The target is an NYN domain-containing protein from Mycobacteriales, and the binder is a nanobody. The site combines a largely hydrophobic helical surface with an exposed strand edge, flanked by charged residues. All structures here are predicted, and every reported effect comes from a computed assessment of the interface rather than a measurement.

Target sequence: MPFTETLKDAKGRKAAKRRIVLVDIENVVGGLSAVRDHVSWAKVVIGECVPAQPGDQVVIGVGPTGLLDLACAWKSVRYVMRPGQNGADLALLEVLGENIADRFTEVVLVSGDGIFTHAIAALASRGVKTTVVAHASGLSRRLEFAAGEVRLLPEQPSPRSVAAVSNMDVA

Starting nanobody: QLQLVESGGGLVQAGGSMRLSCAASGSISNKIMGWHRQAPGKQRELVAAIFQEYTKYDDSVKGRFTISRDNTKNTVYLQMNSLKVEDTAVYYCARIALDWDEYDYWGQGTQVTVSS

In silico complex, binder last:
């Protein structure tokens, strides 16, 4: 079945019976304060673990100050945010509660945070293919067990070891 | 369609101050608004952005520039102090997309020229 025949989202387009990718960017880069310096690296490594497919919906959860770092640099995605310590996680959990099983056949979660365990397990029980992408060092065992597939990110950047690559990504 | 109109640019001596304004034809509440600049021969770069009470600045202007807004006037400001020759550029106001099917909106730009 061609992917172009899938349903659009609520903005008047057919929602895809296809893949949604949820990115916990703070988890990938090692905290809200690290988002600014590691956006380019994160885009590359996530893209290698989760190669883009036509019709993907990408949702990025981030705190408000990280939003300002990302929105100019990472286009064609949906940003969700809440203020507060776990605001990005809570915003992504809200998206995971949005009738995902009715609109998508696959969910990719880019986070190792165990807070997502129950949402991922619930989607899997409804027949959604679930993939978790995370750093090995930060992957919750509960989340690993709940996911249908796990993929590992390369080592987290720390401290400012990736600045030299950013010039190749700017254009 | 949202329209953004910049004003307040011009010629200023190094060390001087200037305030840019950006009038929006629609609401800017709960939107990311930003100032970008483009110097001759260079790519457009982010100078400052604002979302709610949160702000971000390029390192080259931090401590010298202040972004602010007045939601009742649908206007965004850039206060530029301690101006340097390297701040010379066309300054653009923008509203930055937050969803996959949104567009960024750009003003026509206003020239800022800093003389030594």
């Amino acid at each position: 079945m061609p992917f172009t025949e899938t349903l659009k989202d609520a903005k008047g387009r057919k929602a895809a019976k296809r893949r949604i990718v949820l990115v916990d960017i703070e988890n990938v880069v090692g905290g809200l304060s690290a988002v600014r310096d590691h956006v380019s690296w994160a885009k590359v490594v996530i893209g290698e673990c989760v190669p883009a497919q036509p019709g993907d919906q990408v949702v990025i959860g981030v705190g408000p100050t990280g939003l300002l770092d990302l929105a100019c640099a990472w286009k064609s995605v949906r940003y969700v945010m809440r203020p507060g310590q776990n605001g990005a996680d809570l915003a992504l959990l809200e998206v995971l509660g949005e009738n995902i099983a009715d609109r998508f056949t696959e969910v990719v979660l880019v986070s190792g945070d165990g807070i997502f365990t129950h949402a991922i397990a619930a989607l899997a029980s409804r027949g959604v293919k679930t993939t978790v992408v995370a750093h090995a060092s930060g992957l919750s065992r509960r989340l690993e067990f709940a996911a249908g597939e796990v993929r590992l990110l390369p080592e987290q950047p720390s401290p400012r070891s990736v600045a030299a690559v950013s010039n190749m990504d700017v254009a | 369609q949202l329209q953004l109109v910049e004003s307040g640019g011009g010629l200023v001596q190094a060390g001087g101050s200037m305030r840019l304004s950006c009038a929006a034809s629609g609401s800017i509440s709960n939107k990311i608004m930003g100032w970008h600049r483009q110097a001759p021969g260079k790519q457009r770069e982010l100078v400052a952005a604002i979302f709610q009470e949160y702000t971000k600045y390029d390192d080259s202007v931090k401590g010298r520039f202040t972004i602010s807004r007045d939601n009742t006037k649908n206007t965004v400001y850039l206060q530029m102090n301690s101006l340097k020759v390297e701040d010379t550029a066309v300054y653009y106001c923008a509203r930055i997309a937050l969803d996959w099917d949104e567009y960024d909106y750009w003003g026509q730009g206003t020239q800022v020229t800093v003389s030594s």

Numbering runs sequentially along each chain and follows no antibody scheme. Initially, CDR1 and CDR2 cover the target helix around Leu67 and Leu68, while CDR3 runs alongside target Ser76 to Tyr79. Every swap is in the binder, and each mutant is compared with the parent, the best design so far.

## Mutant 1: positions 32, 98 and 104

The swaps are Ile32 to Trp, Leu98 to Val and Asp104 to Ile. Ile32 touches target Leu67 and Leu68, Leu98 meets target Leu67 and Tyr79, and Asp104 forms a salt bridge with target Lys75. The mutant scores far below the parent and cannot be placed reliably. Crowding or the lost charge pair may contribute, but the swaps cannot be separated.

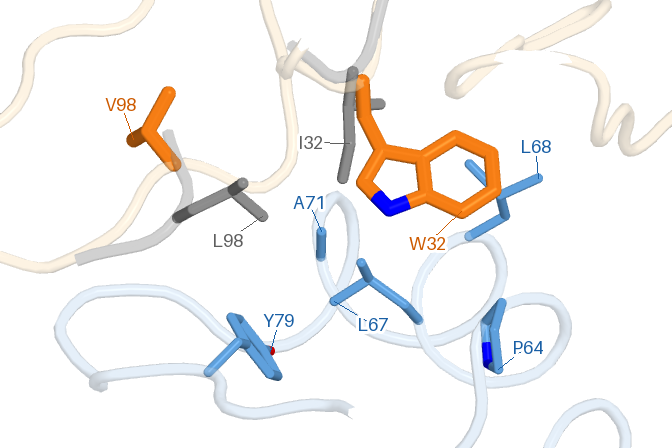
Ile32 to Trp and Leu98 to Val are overlaid on the parent's pose near target Leu67, Leu68 and Tyr79, with old side chains gray, new ones orange and target residues blue. Dashes in these pictures mark polar contacts in a single prediction; some don't hold up in repeat predictions, and the text doesn't count them.

## Mutant 2: position 100

Trp100, which touches target Ser76 and Val77 and shares a backbone hydrogen bond with the latter, changes to Tyr. The ranking is essentially unchanged, and the parent stays. Tyr keeps these interactions, hydrogen-bonds to target Gln57 and reaches Arg78, without evident benefit.

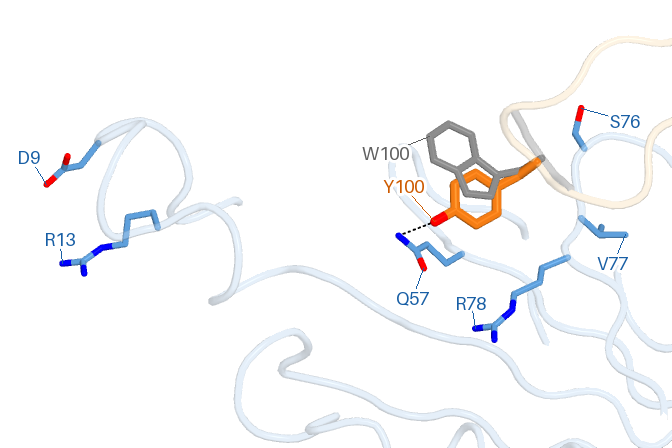
Trp100 to Tyr is shown with target Gln57, Ser76, Val77 and Arg78.

## Mutant 3: position 99

Asp99 to Tyr replaces an acid lying against target Arg78. This mutant ranks much lower. No dependable pose emerges, perhaps because the negative charge helps position CDR3 beside the arginine.

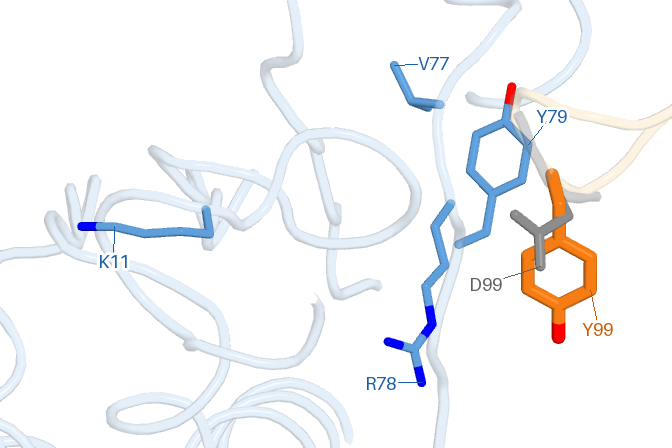
Asp99 to Tyr appears near target Lys11, Arg78 and Tyr79.

## Mutant 4: position 99

Asp99 to Phe puts another ring beside target Arg78. The mutant underperforms in silico. Phe still touches the arginine, suggesting that aromatic packing is a poor substitute for a small, oppositely charged side chain.

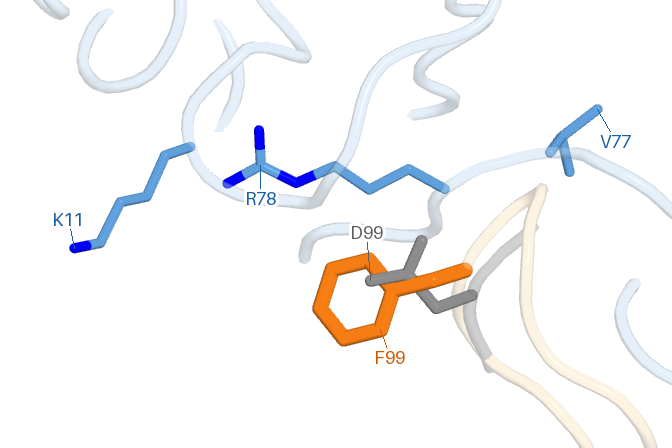
Asp99 to Phe appears near target Lys11, Val77 and Arg78.

## Mutant 5: position 103

Tyr103 to Arg alters a CDR3 residue with no persistent target contact. The mutant scores above the parent and replaces it. Arg makes no lasting contact either, so the contacts leave the gain unexplained.

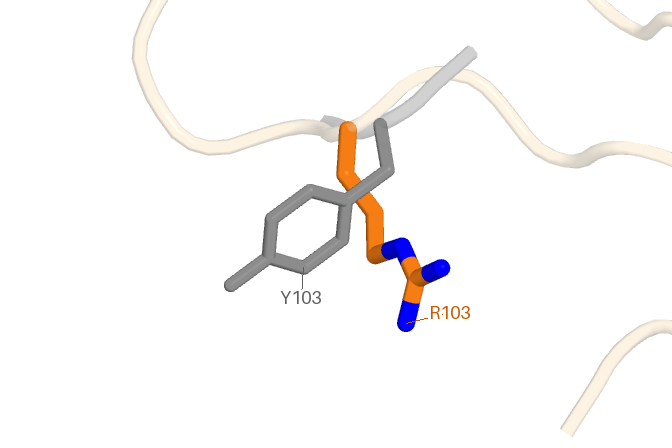
Tyr103 to Arg is shown with no target residue close enough to draw.

## Mutant 6: position 97

Ala97 to Gly trims a CDR3 residue that does not steadily touch the target. The result is expected to be a much weaker binder. Gly also stays out of contact, while binder Leu98 loses target Leu67 and binder Trp100 loses target Ser76. Added flexibility may unsettle the loop.

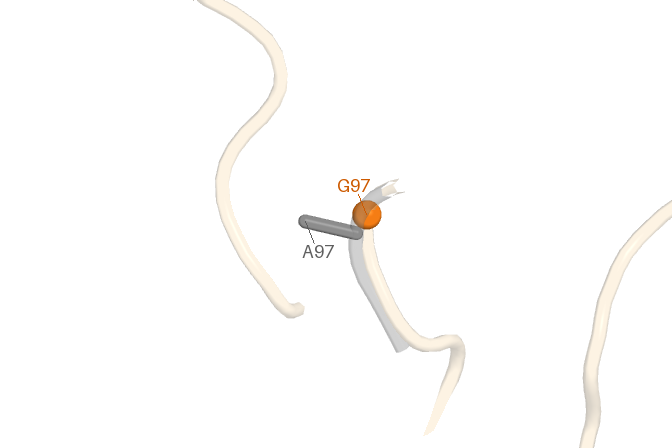
Ala97 to Gly is shown with no target residue in drawing range.

## Mutant 7: positions 29, 53 and 97

Ser29 to Ile, Glu53 to Gly and Ala97 to Ser change a residue in each CDR, none in stable contact with the target. The mutant ranks lower. Only Ser97 reaches the target, grazing Ala71. Loop shape may suffer, though no single swap can be blamed.

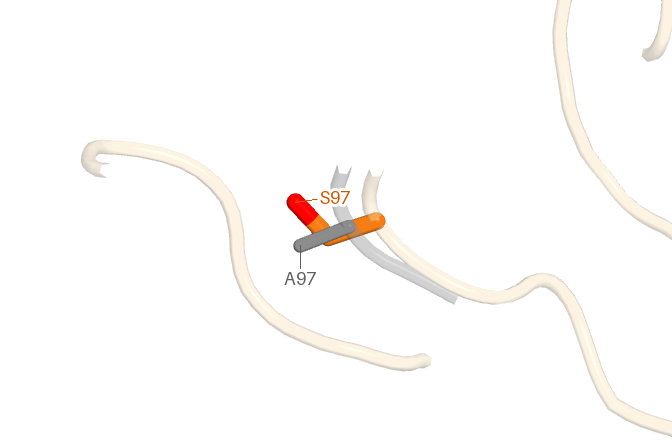
Ala97 to Ser appears without any nearby target residue.

## Mutant 8: position 100

Trp100 to Ala removes the ring from a residue now touching target Gln57, Ser76 and Val77. The mutant scores level with the parent and is not kept. Ala loses Gln57 but retains the other contacts and the backbone bond, while binder Lys56 gains packing against target Asp69. The ring appears dispensable.

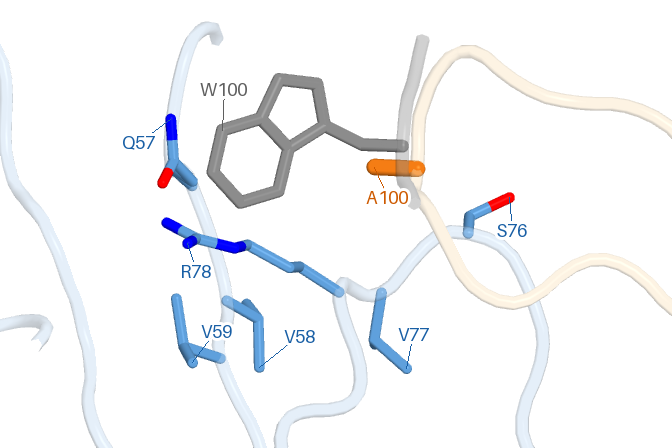
Trp100 to Ala is drawn with target Gln57, Ser76 and Val77.

## Mutant 9: position 52

Gln52 to Asp changes a CDR2 residue that brushes target Met81. The ranking hardly moves, and the parent stands. Asp makes no steady contact, so that light touch probably contributes little.

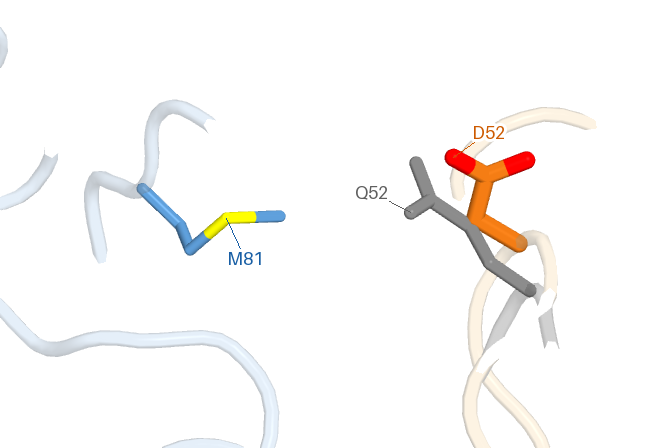
Gln52 to Asp is shown beside target Met81.

## Mutant 10: positions 56, 96 and 100

This mutant combines Lys56 to Arg, Ile96 to Trp and Trp100 to Tyr. Lys56 touches target Leu68 and pairs with Asp69, Ile96 rests on target Ala71, and Trp100 meets target Gln57, Ser76 and Val77. The combination outperforms the parent in silico, and all three swaps carry forward.

Arg56 keeps the packing and salt bridge and reaches target Cys72, although it nears the like-charged target Arg36. Trp96 covers target Ala71 and Cys72, Tyr100 hydrogen-bonds to target Gln57, and binder Leu98 loses target Leu67. Fuller coverage of the helix is a plausible cause, since Tyr100 alone is neutral in an earlier parent, but individual contributions are unresolved.

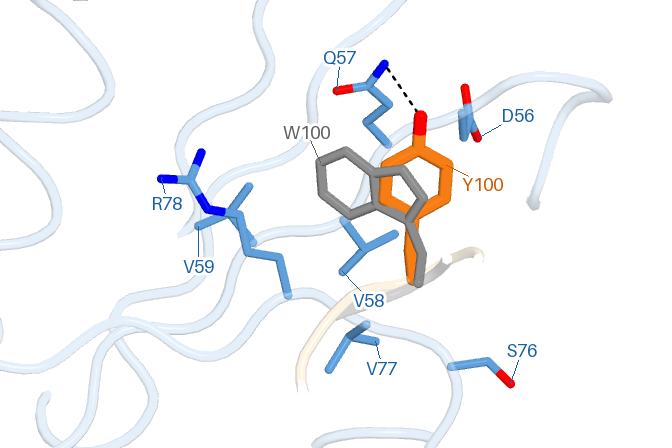
Trp100 to Tyr is drawn with target Gln57, Val77 and Arg78.

## Mutant 11: position 100

Tyr100 to Thr replaces a residue hydrogen-bonded to target Gln57 and the Val77 backbone. The mutant ranks alongside the parent, which is retained. Thr keeps only packing against Val77, while binder Asp99 gains a salt bridge to target Arg78 that may offset the losses.

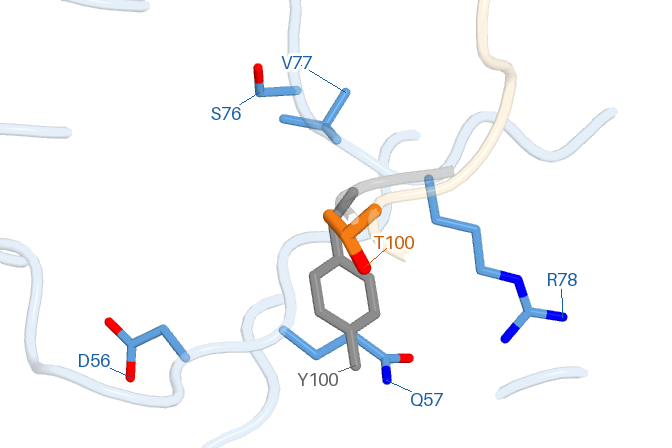
Tyr100 to Thr appears with target Gln57, Val77 and Arg78.

## Mutant 12: position 49

Ala49 to Phe enlarges a CDR2 residue that only just reaches target Leu68. The mutant scores below the parent. Phe presses against Leu68, but the binder shifts and its Arg56 moves away from target Arg36. The rigid ring is probably too bulky here.

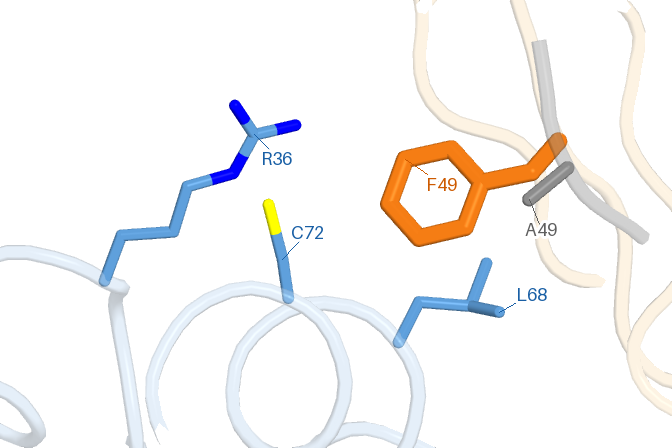
Ala49 to Phe is shown with target Arg36, Leu68 and Cys72.

## Mutant 13: position 49

Ala49 to Leu changes the same marginal contact with target Leu68. This mutant is expected to be a stronger binder and becomes the parent. Leu settles against Leu68, apparently filling a hydrophobic gap without displacing the binder.

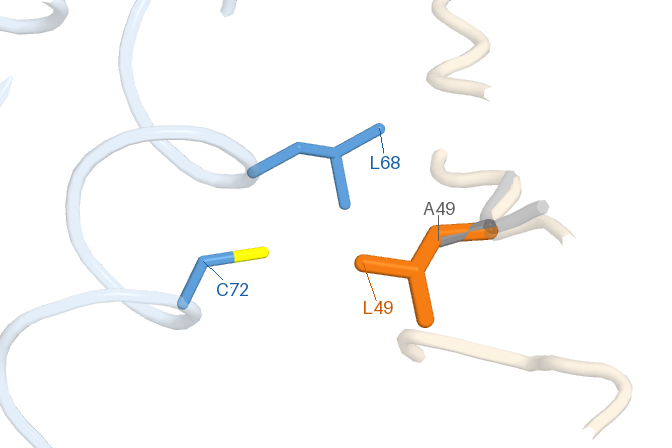
Ala49 to Leu is shown with target Leu68 and Cys72.

## Mutant 14: position 54

Tyr54 to Val removes a CDR2 ring lying over target Pro64 and Thr65. The mutant ranks far lower. Val touches target Thr65 and Leu68 but misses Pro64, the pose moves, and binder Arg56 loses target Cys72. The ring likely anchors this end of the helix, as aromatics often stack well on proline.

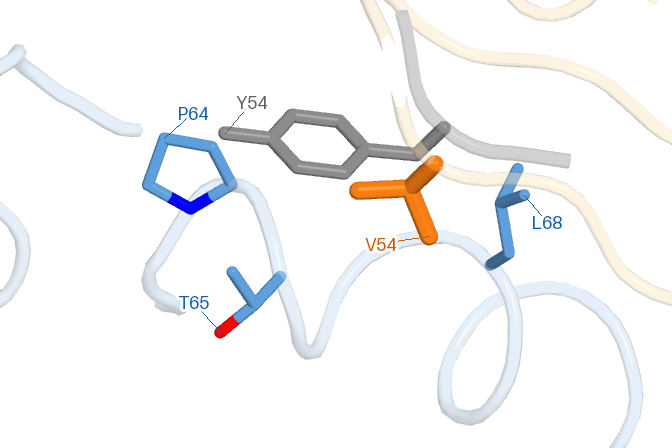
Tyr54 to Val appears beside target Pro64, Thr65 and Leu68.

## Mutant 15: position 49

Leu49 to Ile moves the branch point of a side chain resting on target Leu68. The two designs score about equally, and Leu stays. Ile makes the same contact, suggesting that size and hydrophobicity matter more than branching.

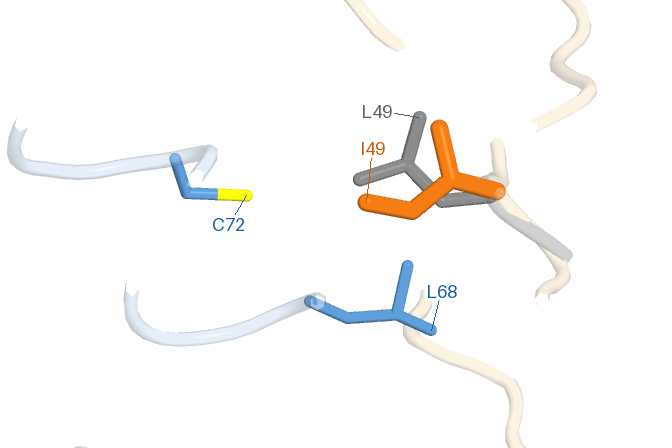
Leu49 to Ile is drawn with target Leu68 and Cys72.

## Mutant 16: positions 51, 56 and 99

The swaps are Phe51 to Ile, Arg56 to Ala and Asp99 to Tyr. Phe51 contacts target Pro64, Leu67, Leu68 and Met81; Arg56 engages target Leu68, Asp69 and Cys72; Asp99 lies against target Arg78. The mutant underperforms heavily in silico, and its placement is uncertain. Asp99 to Tyr is already very damaging alone, so the cost of the other swaps is unknown.

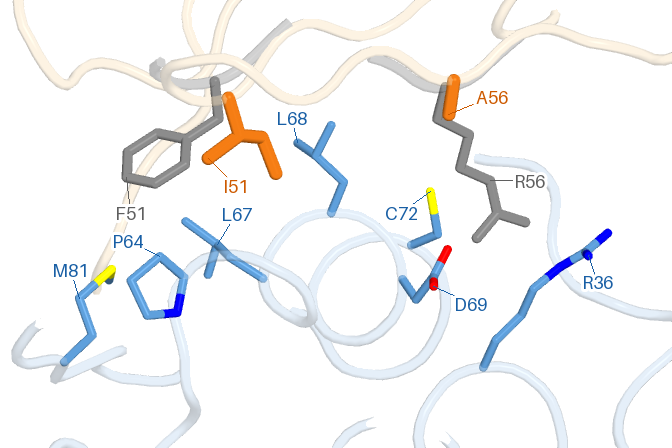
Phe51 to Ile and Arg56 to Ala are overlaid on the parent's pose near target Leu67, Leu68, Asp69 and Met81.

## Mutant 17: position 55

Thr55 to His alters a CDR2 residue that skims target Leu68. Predicted binding is about the same, and the swap is not adopted. His touches Leu68 just as lightly, consistent with a peripheral position.

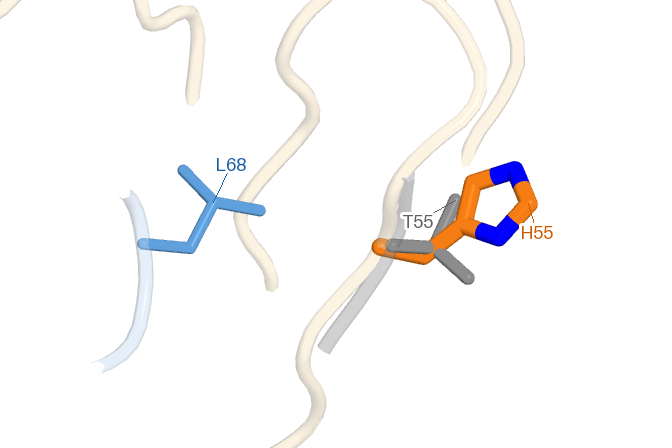
Thr55 to His is shown beside target Leu68.

## Mutant 18: positions 54, 55 and 100

Tyr54 to Asn, Thr55 to Ala and Tyr100 to Val come together. In this parent, Tyr54 covers target Pro64 and Thr65, Thr55 grazes target Leu68, and Tyr100 meets target Gln57 and Arg78. The mutant scores below the parent. Asn54 and Ala55 only brush the helix, Val100 touches target Ser76 and Val77, and binder Arg56 loses target Cys72. Earlier single swaps point toward the missing Tyr54 ring, though this mutant does not isolate it.

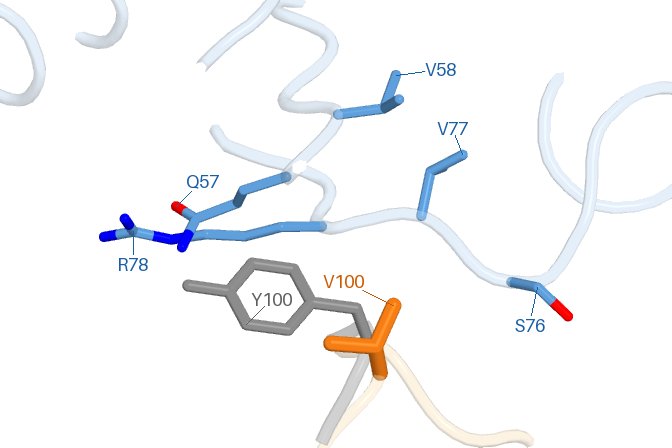
Tyr100 to Val appears with target Gln57, Ser76, Val77 and Arg78.

## The best design and the target's preferences

Mutant 13 is the best overall and ranks far higher than the start. It carries Ala49 to Leu, Lys56 to Arg, Ile96 to Trp, Trp100 to Tyr and Tyr103 to Arg, and its interface is predicted with confidence.

Final nanobody: QLQLVESGGGLVQAGGSMRLSCAASGSISNKIMGWHRQAPGKQRELVALIFQEYTRYDDSVKGRFTISRDNTKNTVYLQMNSLKVEDTAVYYCARWALDYDERDYWGQGTQVTVSS

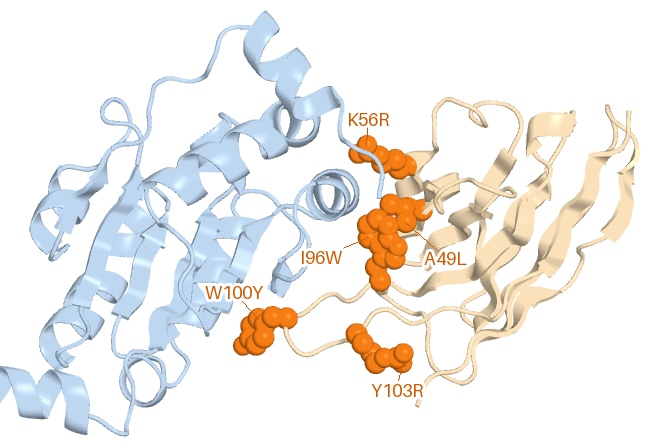
The whole complex shows the target in pale blue and the binder in pale orange, with side chains that differ from the start as orange spheres.

The predictions favor a close hydrophobic fit over the target helix, supplied by binder Ile32, Leu49 and Phe51 around target Leu68. Position 49 does best with a medium aliphatic side chain, Leu or Ile, and position 54 with its aromatic ring over target Pro64 and Thr65. Binder Arg56 and Trp96, favored as part of a combination, pair with target Asp69 and cover target Ala71 and Cys72, respectively.

Along the strand, the favored design keeps binder Leu98 backbone-bonded to target Tyr79 and a small acid at position 99 beside target Arg78. Binder position 100 accepts large and small side chains, and positions 52 and 55 tolerate the single swaps tried. Binder Ala97 and Arg103 are preferred despite lacking steady contacts. The predictions argue against aromatics at 49 or 99, a small side chain at 54, and glycine at 97.